# Design review: an antibody Fv against UPF0235 protein HN424_03035

The starting design was an antibody Fv set against UPF0235 protein HN424_03035 from the Parcubacteria group, possibly a single domain of it. All structures and binding effects here came from computation, not experiment.

Target: MKKVIVAVVPKSTQQKVEWISSSEAKVWVHAAPEKGKANAEVCELLAKELGLKKRQVNISAGESSKKKIVAISPPFEGGD

Starting design: VH: EVQLVQSGAEVKEPGSSVKVSCKASGGSFRSLAISWVRQAPGQGLEWMGVINPKDGTTNYAQKFQGRVTITADESTTTVYMELSSLRSDDTALYYCARFYANSEGEGAALSFLHPWGQGTLVTVSS VL: AIRMTQSPSSLSASVGDRVTITCRASQSIGLHLNWYQQKPGKAPKVLIYGADWLYSGVPSRFSGSGSGTDFTLTISRLQPEDFATYYCQQFYGWRFSFGGGTKVEIK

Here is the predicted structure of the unmutated complex.
């Protein structure tokens, strides 16, 4: 399990992941800041960027904050 | 568990071609992207190219463009690398290696070469 | 093509030393950077993938860091079995290249 600090930019005209380090990213999403929609899009973009399934990328803290902690399951273990 | 077994060592004349095989077992062949990497004696690793077996798409290193051809045969679960117009500086140990490619588009960041074949020594004599 | 500049090309170190190896990419590759260890007569083995993910069974004294263009492999307490050659590998856009390698030798 790895944790990544994610700063979210909602209501963006683009979808983008920018890595500040291997454990910190800035993520632009189309969705409005409503908790469920922006959070789902963040996890989807990170999963695509890393080559993981959606279930391997989850918000672990800061669900209603623009700065979140995202938990990432390893690509080659039983979470597959 | 995926395993890769390569064909045996070869001695070739300058100007000829070599075709090295890499037989895959223990996984779905269509999910295996196979890369070829060579290593001249005492030298570093040099990437040659990769094939995506889903659609047969290949990418070759610029240095080998026009001389290398990578193909796949699903019926035998074997990938081949053919290098033409051989010269003495093509003497090297040739590896195949699986590249994990689970993303659509530009390739997923959590990907790597594993496993590797045992290597095939190709010697180009004068 | 994306060029990888790996440094140093060789180093001498003693058991217990902290060793740092760097790779610089000619353009941003995000996290698309792996580290491999190779011992004489053997195929390379993956140590770290996606810049800082430790492959299964690799000792925790190995660590990776970086993103974009600058990447580092660190061995925190060098062991006798760590004397080997280390390579970085970028794989951005399905076009791969390796760094020139770093030979870690006993002092």

Numbering is sequential along each chain; residues marked VH or VL are the binder's, and all others the target's.

CDR-H3 lay along the end of a target helix, where VH Ala109 and VH Leu110 made backbone hydrogen bonds with Glu49 and Leu50, and VH Asn102 bonded to the backbone of Gly51. VH Tyr100, VH Phe112 and VL Tyr49 met the loop at Pro75 and Phe76. VL Trp53 covered Lys2, Ile72, Pro74 and Pro75, VL Asp52 formed a salt bridge with Lys2, and VL Leu31 rested on Trp19 and Ser22. Each mutant was compared with its parent, the best design up to that point.

## 1. VL L31I + A51T

VL Leu31 in CDR-L1 lay against Trp19 and Ser22, while VL Ala51 in CDR-L2 had no lasting contact. All told, the mutant was predicted to bind more strongly, and it became the parent.

VL Ile31 kept both contacts and VL Thr51 reached Ser22, while VH Phe112 moved from Phe76 to Glu77. The branched side chains may have filled the space around Ser22 better, though neither was tested alone.

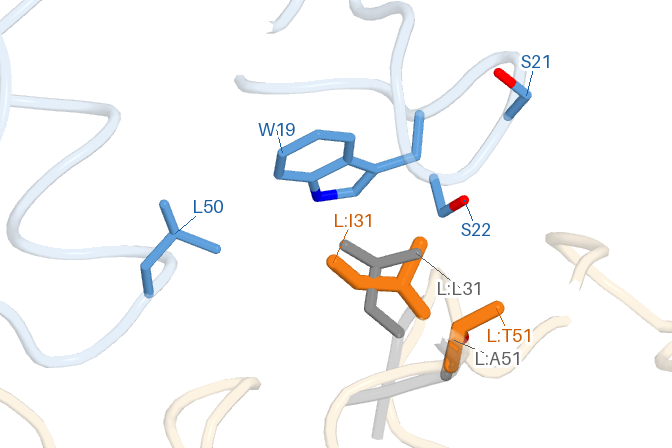
VL L31I + A51T near target Trp19 and Ser22, with old side chains gray, new ones orange and target residues blue. Dashes in these pictures mark polar contacts in a single prediction; the text goes by what most predictions agree on, which may be fewer bonds.

## 2. VH N102S + S103L

In CDR-H3, VH Asn102 sat against Gly51, and VH Ser103 grazed Gly51 and Lys53. Relative to the parent, the pair seemed to strongly disfavor the modelled complex.

Neither replacement held a contact, and VH Ala109 came off Leu50. Serine may have been too short to stand in for asparagine, or leucine too greasy for this polar spot.

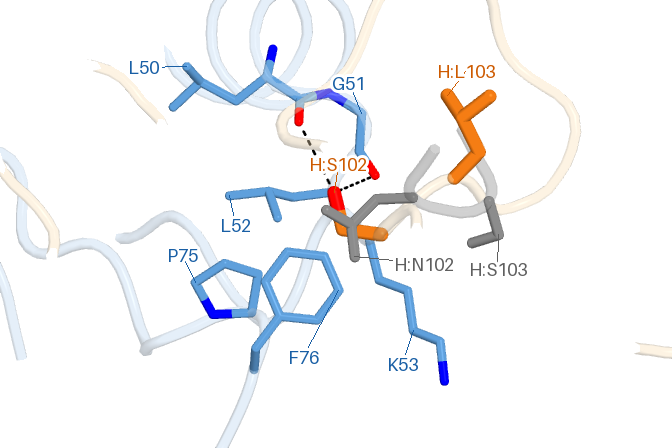
VH N102S + S103L near target Gly51, Leu52 and Lys53.

## 3. VH S103Y + VL I31H

VH Ser103 lightly touched Gly51 and Lys53, and VL Ile31 leaned on Trp19 and Ser22. With these mutations, the predicted interaction was severely undermined.

The mutant could not be placed reliably, so contacts offered no explanation. Tyrosine's bulk or histidine's polarity beside Trp19 could have been responsible.

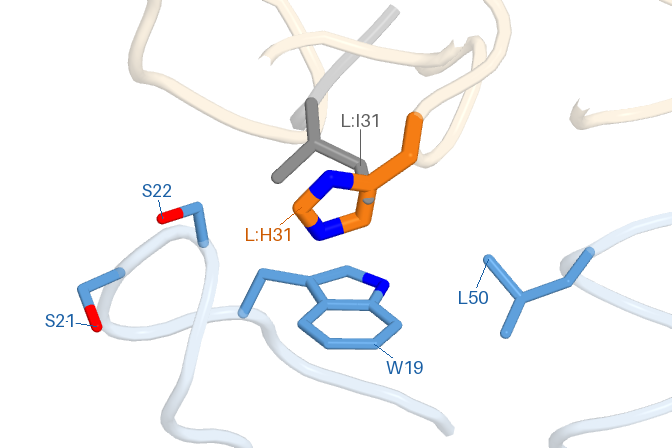
VL I31H near target Trp19, Ser21 and Ser22.

## 4. VL Y49S + Y55F

Framework residue VL Tyr49 touched Pro75 and hydrogen-bonded to Glu77, which VL Tyr55 in CDR-L2 also contacted. Overall, the mutant was expected to bind far more weakly.

The pose shifted, both new residues settled on Phe76, and VH Tyr100 lost its contacts along that loop. Removing a ring and the hydrogen bond it carried probably loosened the hold on Glu77.

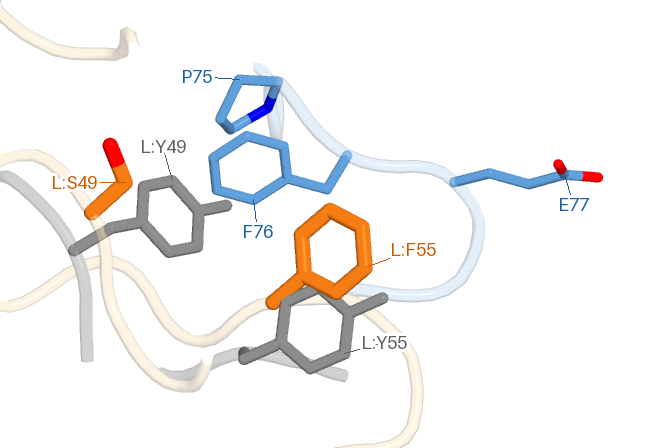
VL Y49S + Y55F near target Pro75, Phe76 and Glu77.

## 5. VH N102T + VL H32I

VH Asn102 rested on Gly51, and VL His32 in CDR-L1 brushed Glu49. Against the parent, the changes appeared to make the computed complex much less favorable.

VH Thr102 still reached Gly51, but VL Ile32 made no stable contact, the pose moved, and VH Ala109 left Leu50. Touching Gly51 was apparently not enough to keep CDR-H3 seated.

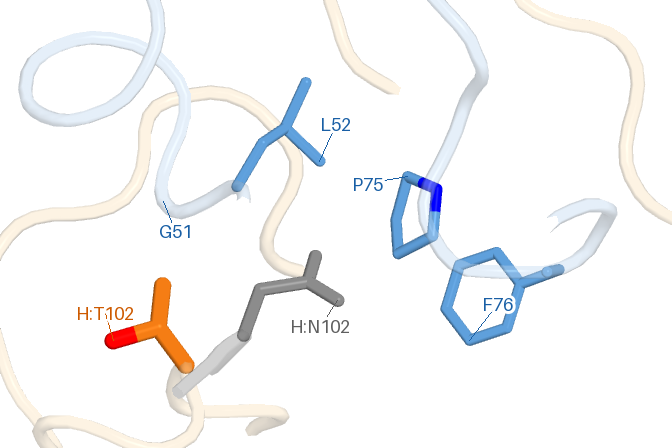
VH N102T near target Gly51, Leu52 and Pro75.

## 6. VH E104T + A108S

In CDR-H3, VH Glu104 lay against Leu52, while VH Ala108 skimmed the helix end from Lys48 to Gly51. These mutations badly weakened the modelled interaction.

VH Thr104 lost touch with the target. VH Ser108 gained a hydrogen bond to the Leu50 backbone, but VH Leu110 lost its own. The new hydroxyl may have competed with that backbone pairing.

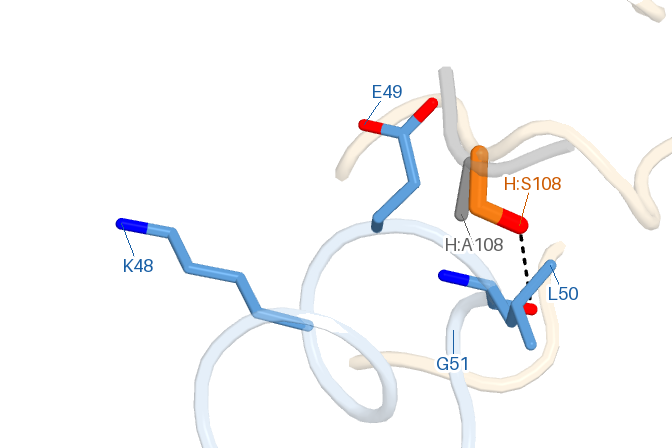
VH A108S near target Lys48, Glu49, Leu50 and Gly51.

## 7. VH F112W

VH Phe112, late in CDR-H3, contacted Glu77. On balance, the mutant was predicted to bind more tightly, and it took over as the parent.

VH Trp112 spanned both Pro75 and Glu77, and VL Ser56 gained a hydrogen bond to Glu77. VH Asn102 moved from Gly51 to Pro75. This single mutation earned the credit, probably because the broader indole covered more of the loop, including a proline, a common partner for aromatic rings.

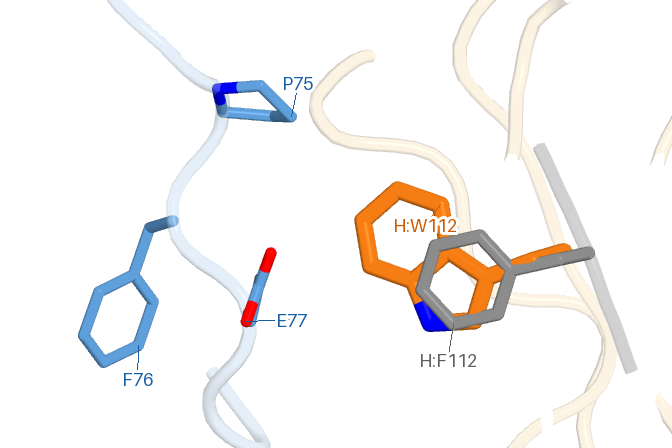
VH F112W near target Pro75, Phe76 and Glu77.

## 8. VH R98V + VL Y49F

VH Arg98, at the base of CDR-H3, just reached Asp80; VL Tyr49 contacted Pro75 and bonded to Glu77. Compared with the parent, the pair seemed to heavily disfavor predicted complex formation.

No dependable pose emerged. Phenylalanine, like serine earlier, could not present a hydroxyl at tyrosine's reach, though losing the arginine might instead have unsettled CDR-H3.

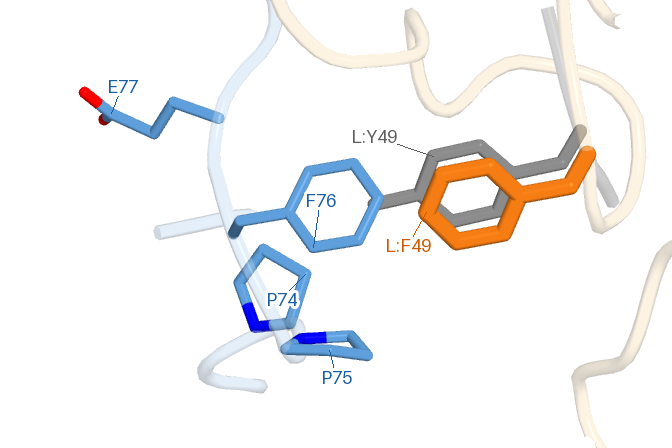
VL Y49F near target Pro75, Phe76 and Glu77.

## 9. VH S103G + A109N

In this parent, VH Ser103 hydrogen-bonded to the Gly51 backbone, while VH Ala109 paired with the Glu49 backbone and touched Leu50. Owing to these mutations, the computed interaction was greatly impaired.

VH Gly103 only grazed Gly51, and VH Asn109 moved onto Gly51, giving up alanine's contacts. VL Tyr49 and VL Ser56 also lost their bonds to Glu77. A floppier loop or a larger polar side chain likely fitted the helix end poorly.

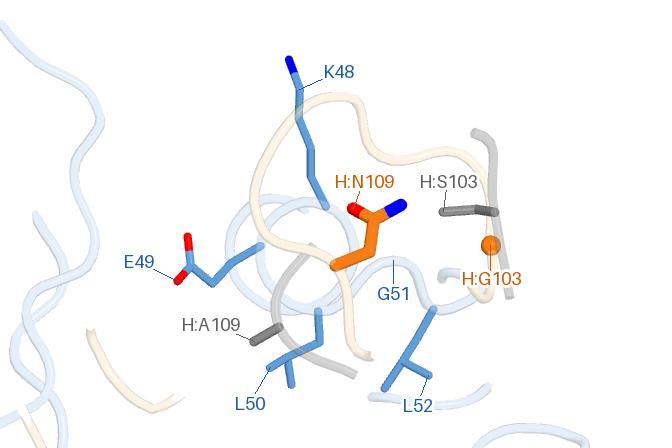
VH S103G + A109N near target Glu49, Leu50 and Gly51.

## 10. VH G27L + VL G30R

VH Gly27 in CDR-H1 had no regular contact, and VL Gly30 in CDR-L1 scarcely met Trp19. Taken together, the mutations gave stronger predicted binding, and both were carried forward.

VL Arg30 lay on Trp19 and formed a salt bridge with Glu49, while VH Asn102 returned to Gly51. Arginine suits an aromatic ring beside an acid, being flat, long and positive. It was the likelier contributor, since VH Leu27 stayed off the target, but the two were not separated.

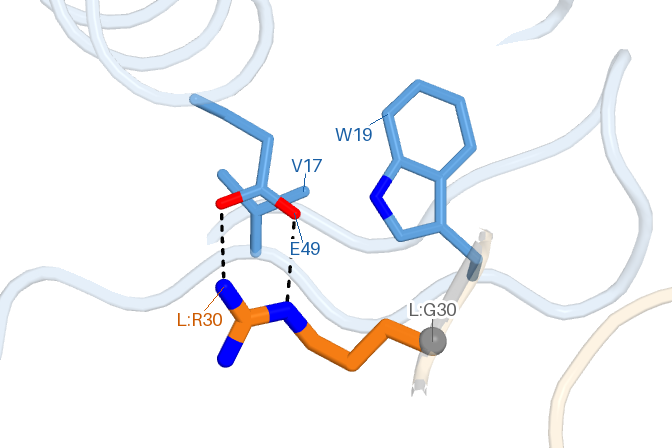
VL G30R near target Val17, Trp19 and Glu49.

## 11. VL L54F + Y55P

In CDR-L2, VL Leu54 brushed Glu77 and VL Tyr55 pressed against it. Relative to the parent, the pair appeared to sharply disfavor the modelled complex.

Both replacements made only glancing contact with Glu77, and VL Tyr49 lost its bond there. Proline removed the aromatic surface and may have distorted the loop.

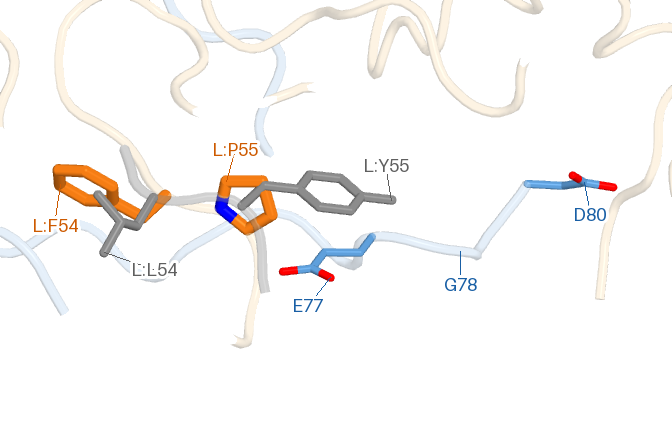
VL L54F + Y55P near target Glu77, Gly78 and Asp80.

## 12. VH N102I + VL Y55K

VH Asn102 hydrogen-bonded to the Gly51 backbone, and VL Tyr55 flanked Glu77. With these changes, the predicted interaction was deeply undermined.

VL Lys55 formed a salt bridge with Glu77, but VH Ile102, whose side chain cannot hydrogen-bond, lost contact. The new charge pair apparently could not repay the loss of the amide, the ring or both.

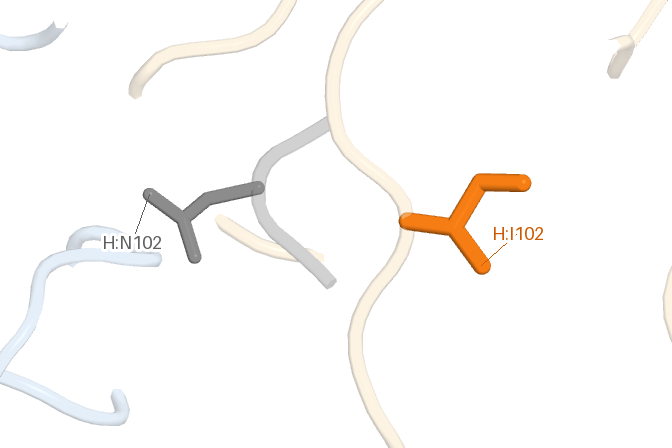
VH N102I, with the old binder laid onto the new pose and no target residue close enough to draw.

## 13. VH W112I + VL L54Y

VH Trp112 covered Pro75 and Glu77, and VL Leu54 skimmed Glu77. All told, the mutant was computed to bind much more weakly.

VH Ile112 touched only Phe76, and VL Tyr54 held no contact. VH Tyr100 and VH Asn102 lost their bonds to the target backbone. Together with mutant 7, this suggested that VH position 112 needed a broad ring rather than mere hydrophobicity.

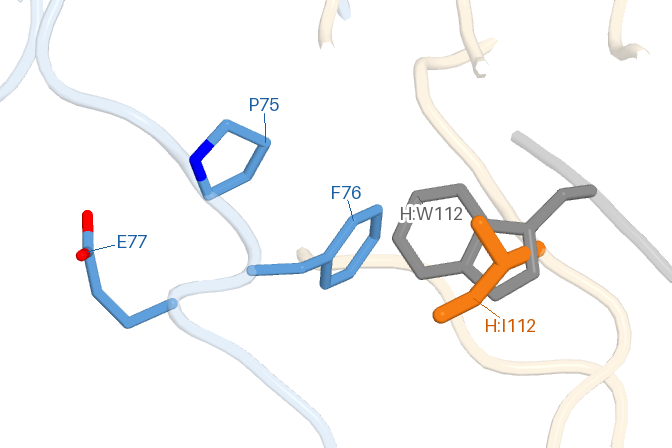
VH W112I near target Pro75, Phe76 and Glu77.

## 14. VH N102G + VL W53L

VH Asn102 bonded to Gly51, while VL Trp53 in CDR-L2 spread over Lys2 and the stretch from Ile72 to Pro75. Set against the parent, the pair seemed highly unfavorable for the predicted complex.

Its placement was too uncertain to read contacts from. Glycine removed the amide, and leucine probably could not cover tryptophan's footprint; either might have sufficed.

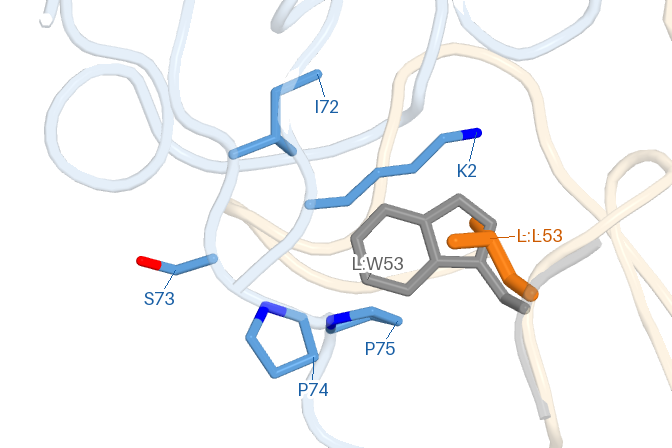
VL W53L, laid onto the earlier design's pose, near target Lys2, Ile72, Pro74 and Pro75.

## 15. VH A108S + A109G

VH Ala108 grazed the helix end, and VH Ala109 paired with the Glu49 backbone while resting on Leu50. Because of these mutations, the modelled interaction was weakened, though not drastically.

VH Ser108 made no lasting contact, VH Gly109 kept only faint ones, and VH Asn102 lost its Gly51 bond. With the earlier asparagine, this suggested that alanine offered the right size and backbone restraint at VH position 109.

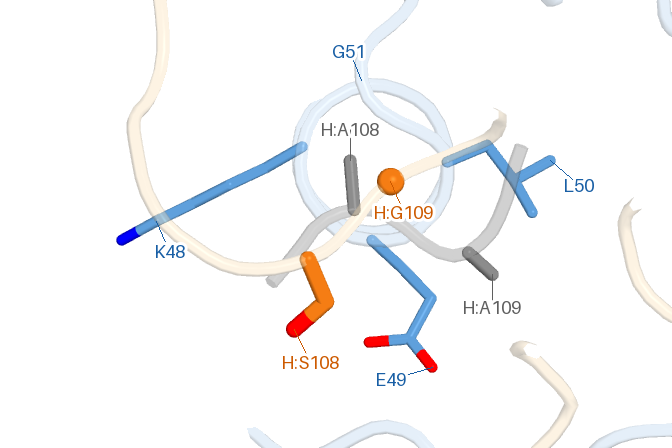
VH A108S + A109G near target Glu49, Leu50 and Gly51.

## 16. VL R30L + Y55H

VL Arg30 bridged Trp19 and Glu49, and VL Tyr55 lay against Glu77. Overall, the mutant was expected to bind far less tightly.

VL Leu30 and VL His55 touched the same partners, but the salt bridge was gone, VH Ala109 released Glu49 and Leu50, and VL Tyr49 left Pro75. Nonpolar contact probably could not replace arginine's charge, although histidine may have shared the blame.

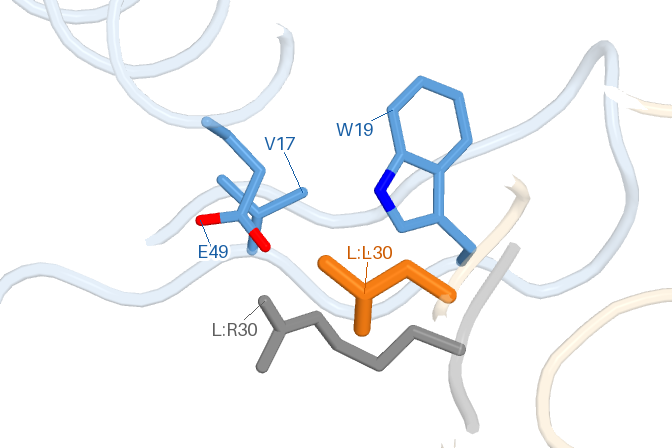
VL R30L near target Val17, Trp19 and Glu49.

## What this target wants

The best design was mutant 10, carrying VH G27L + F112W and VL G30R + L31I + A51T. It was predicted to bind far better than the start, with a confidently modelled interface.

Final design: VH: EVQLVQSGAEVKEPGSSVKVSCKASGLSFRSLAISWVRQAPGQGLEWMGVINPKDGTTNYAQKFQGRVTITADESTTTVYMELSSLRSDDTALYYCARFYANSEGEGAALSWLHPWGQGTLVTVSS VL: AIRMTQSPSSLSASVGDRVTITCRASQSIRIHLNWYQQKPGKAPKVLIYGTDWLYSGVPSRFSGSGSGTDFTLTISRLQPEDFATYYCQQFYGWRFSFGGGTKVEIK

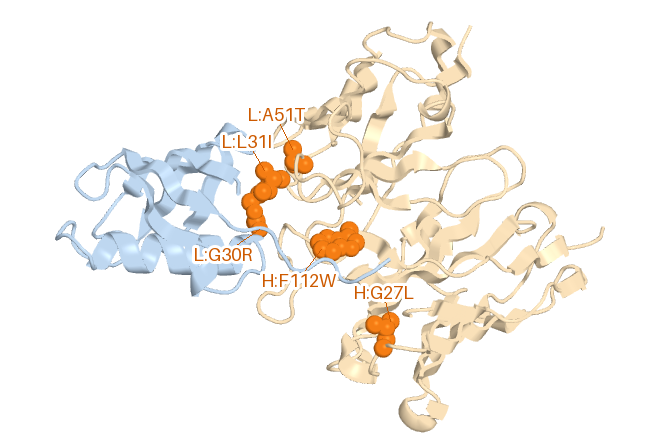
The final complex, with the target pale blue, the binder pale orange and side chains that differ from the start as orange spheres.

At the helix end, the predictions favored backbone pairing from VH Ala109 and VH Leu110 to Glu49 and Leu50, with the amide of VH Asn102 at Gly51. Along the loop from Pro74 to Glu77, they favored broad aromatics: VH Trp112, VL Trp53, VL Tyr55 and VL Tyr49, the last joining VL Ser56 in hydrogen-bonding to Glu77. Around Trp19 and Ser22, they favored branched VL Ile31 and VL Thr51, plus a long positive side chain, VL Arg30, reaching Glu49. VL Asp52 supplied the negative charge facing Lys2 and was never varied.

Only VH F112W was tested alone, so the other preferences remained inferences. The predictions argued against shrinking those aromatics, replacing VH Asn102, or disturbing the small residues at VH positions 103, 108 and 109. A new hydrogen bond or salt bridge did not rescue mutants that gave up existing bonds to the target backbone.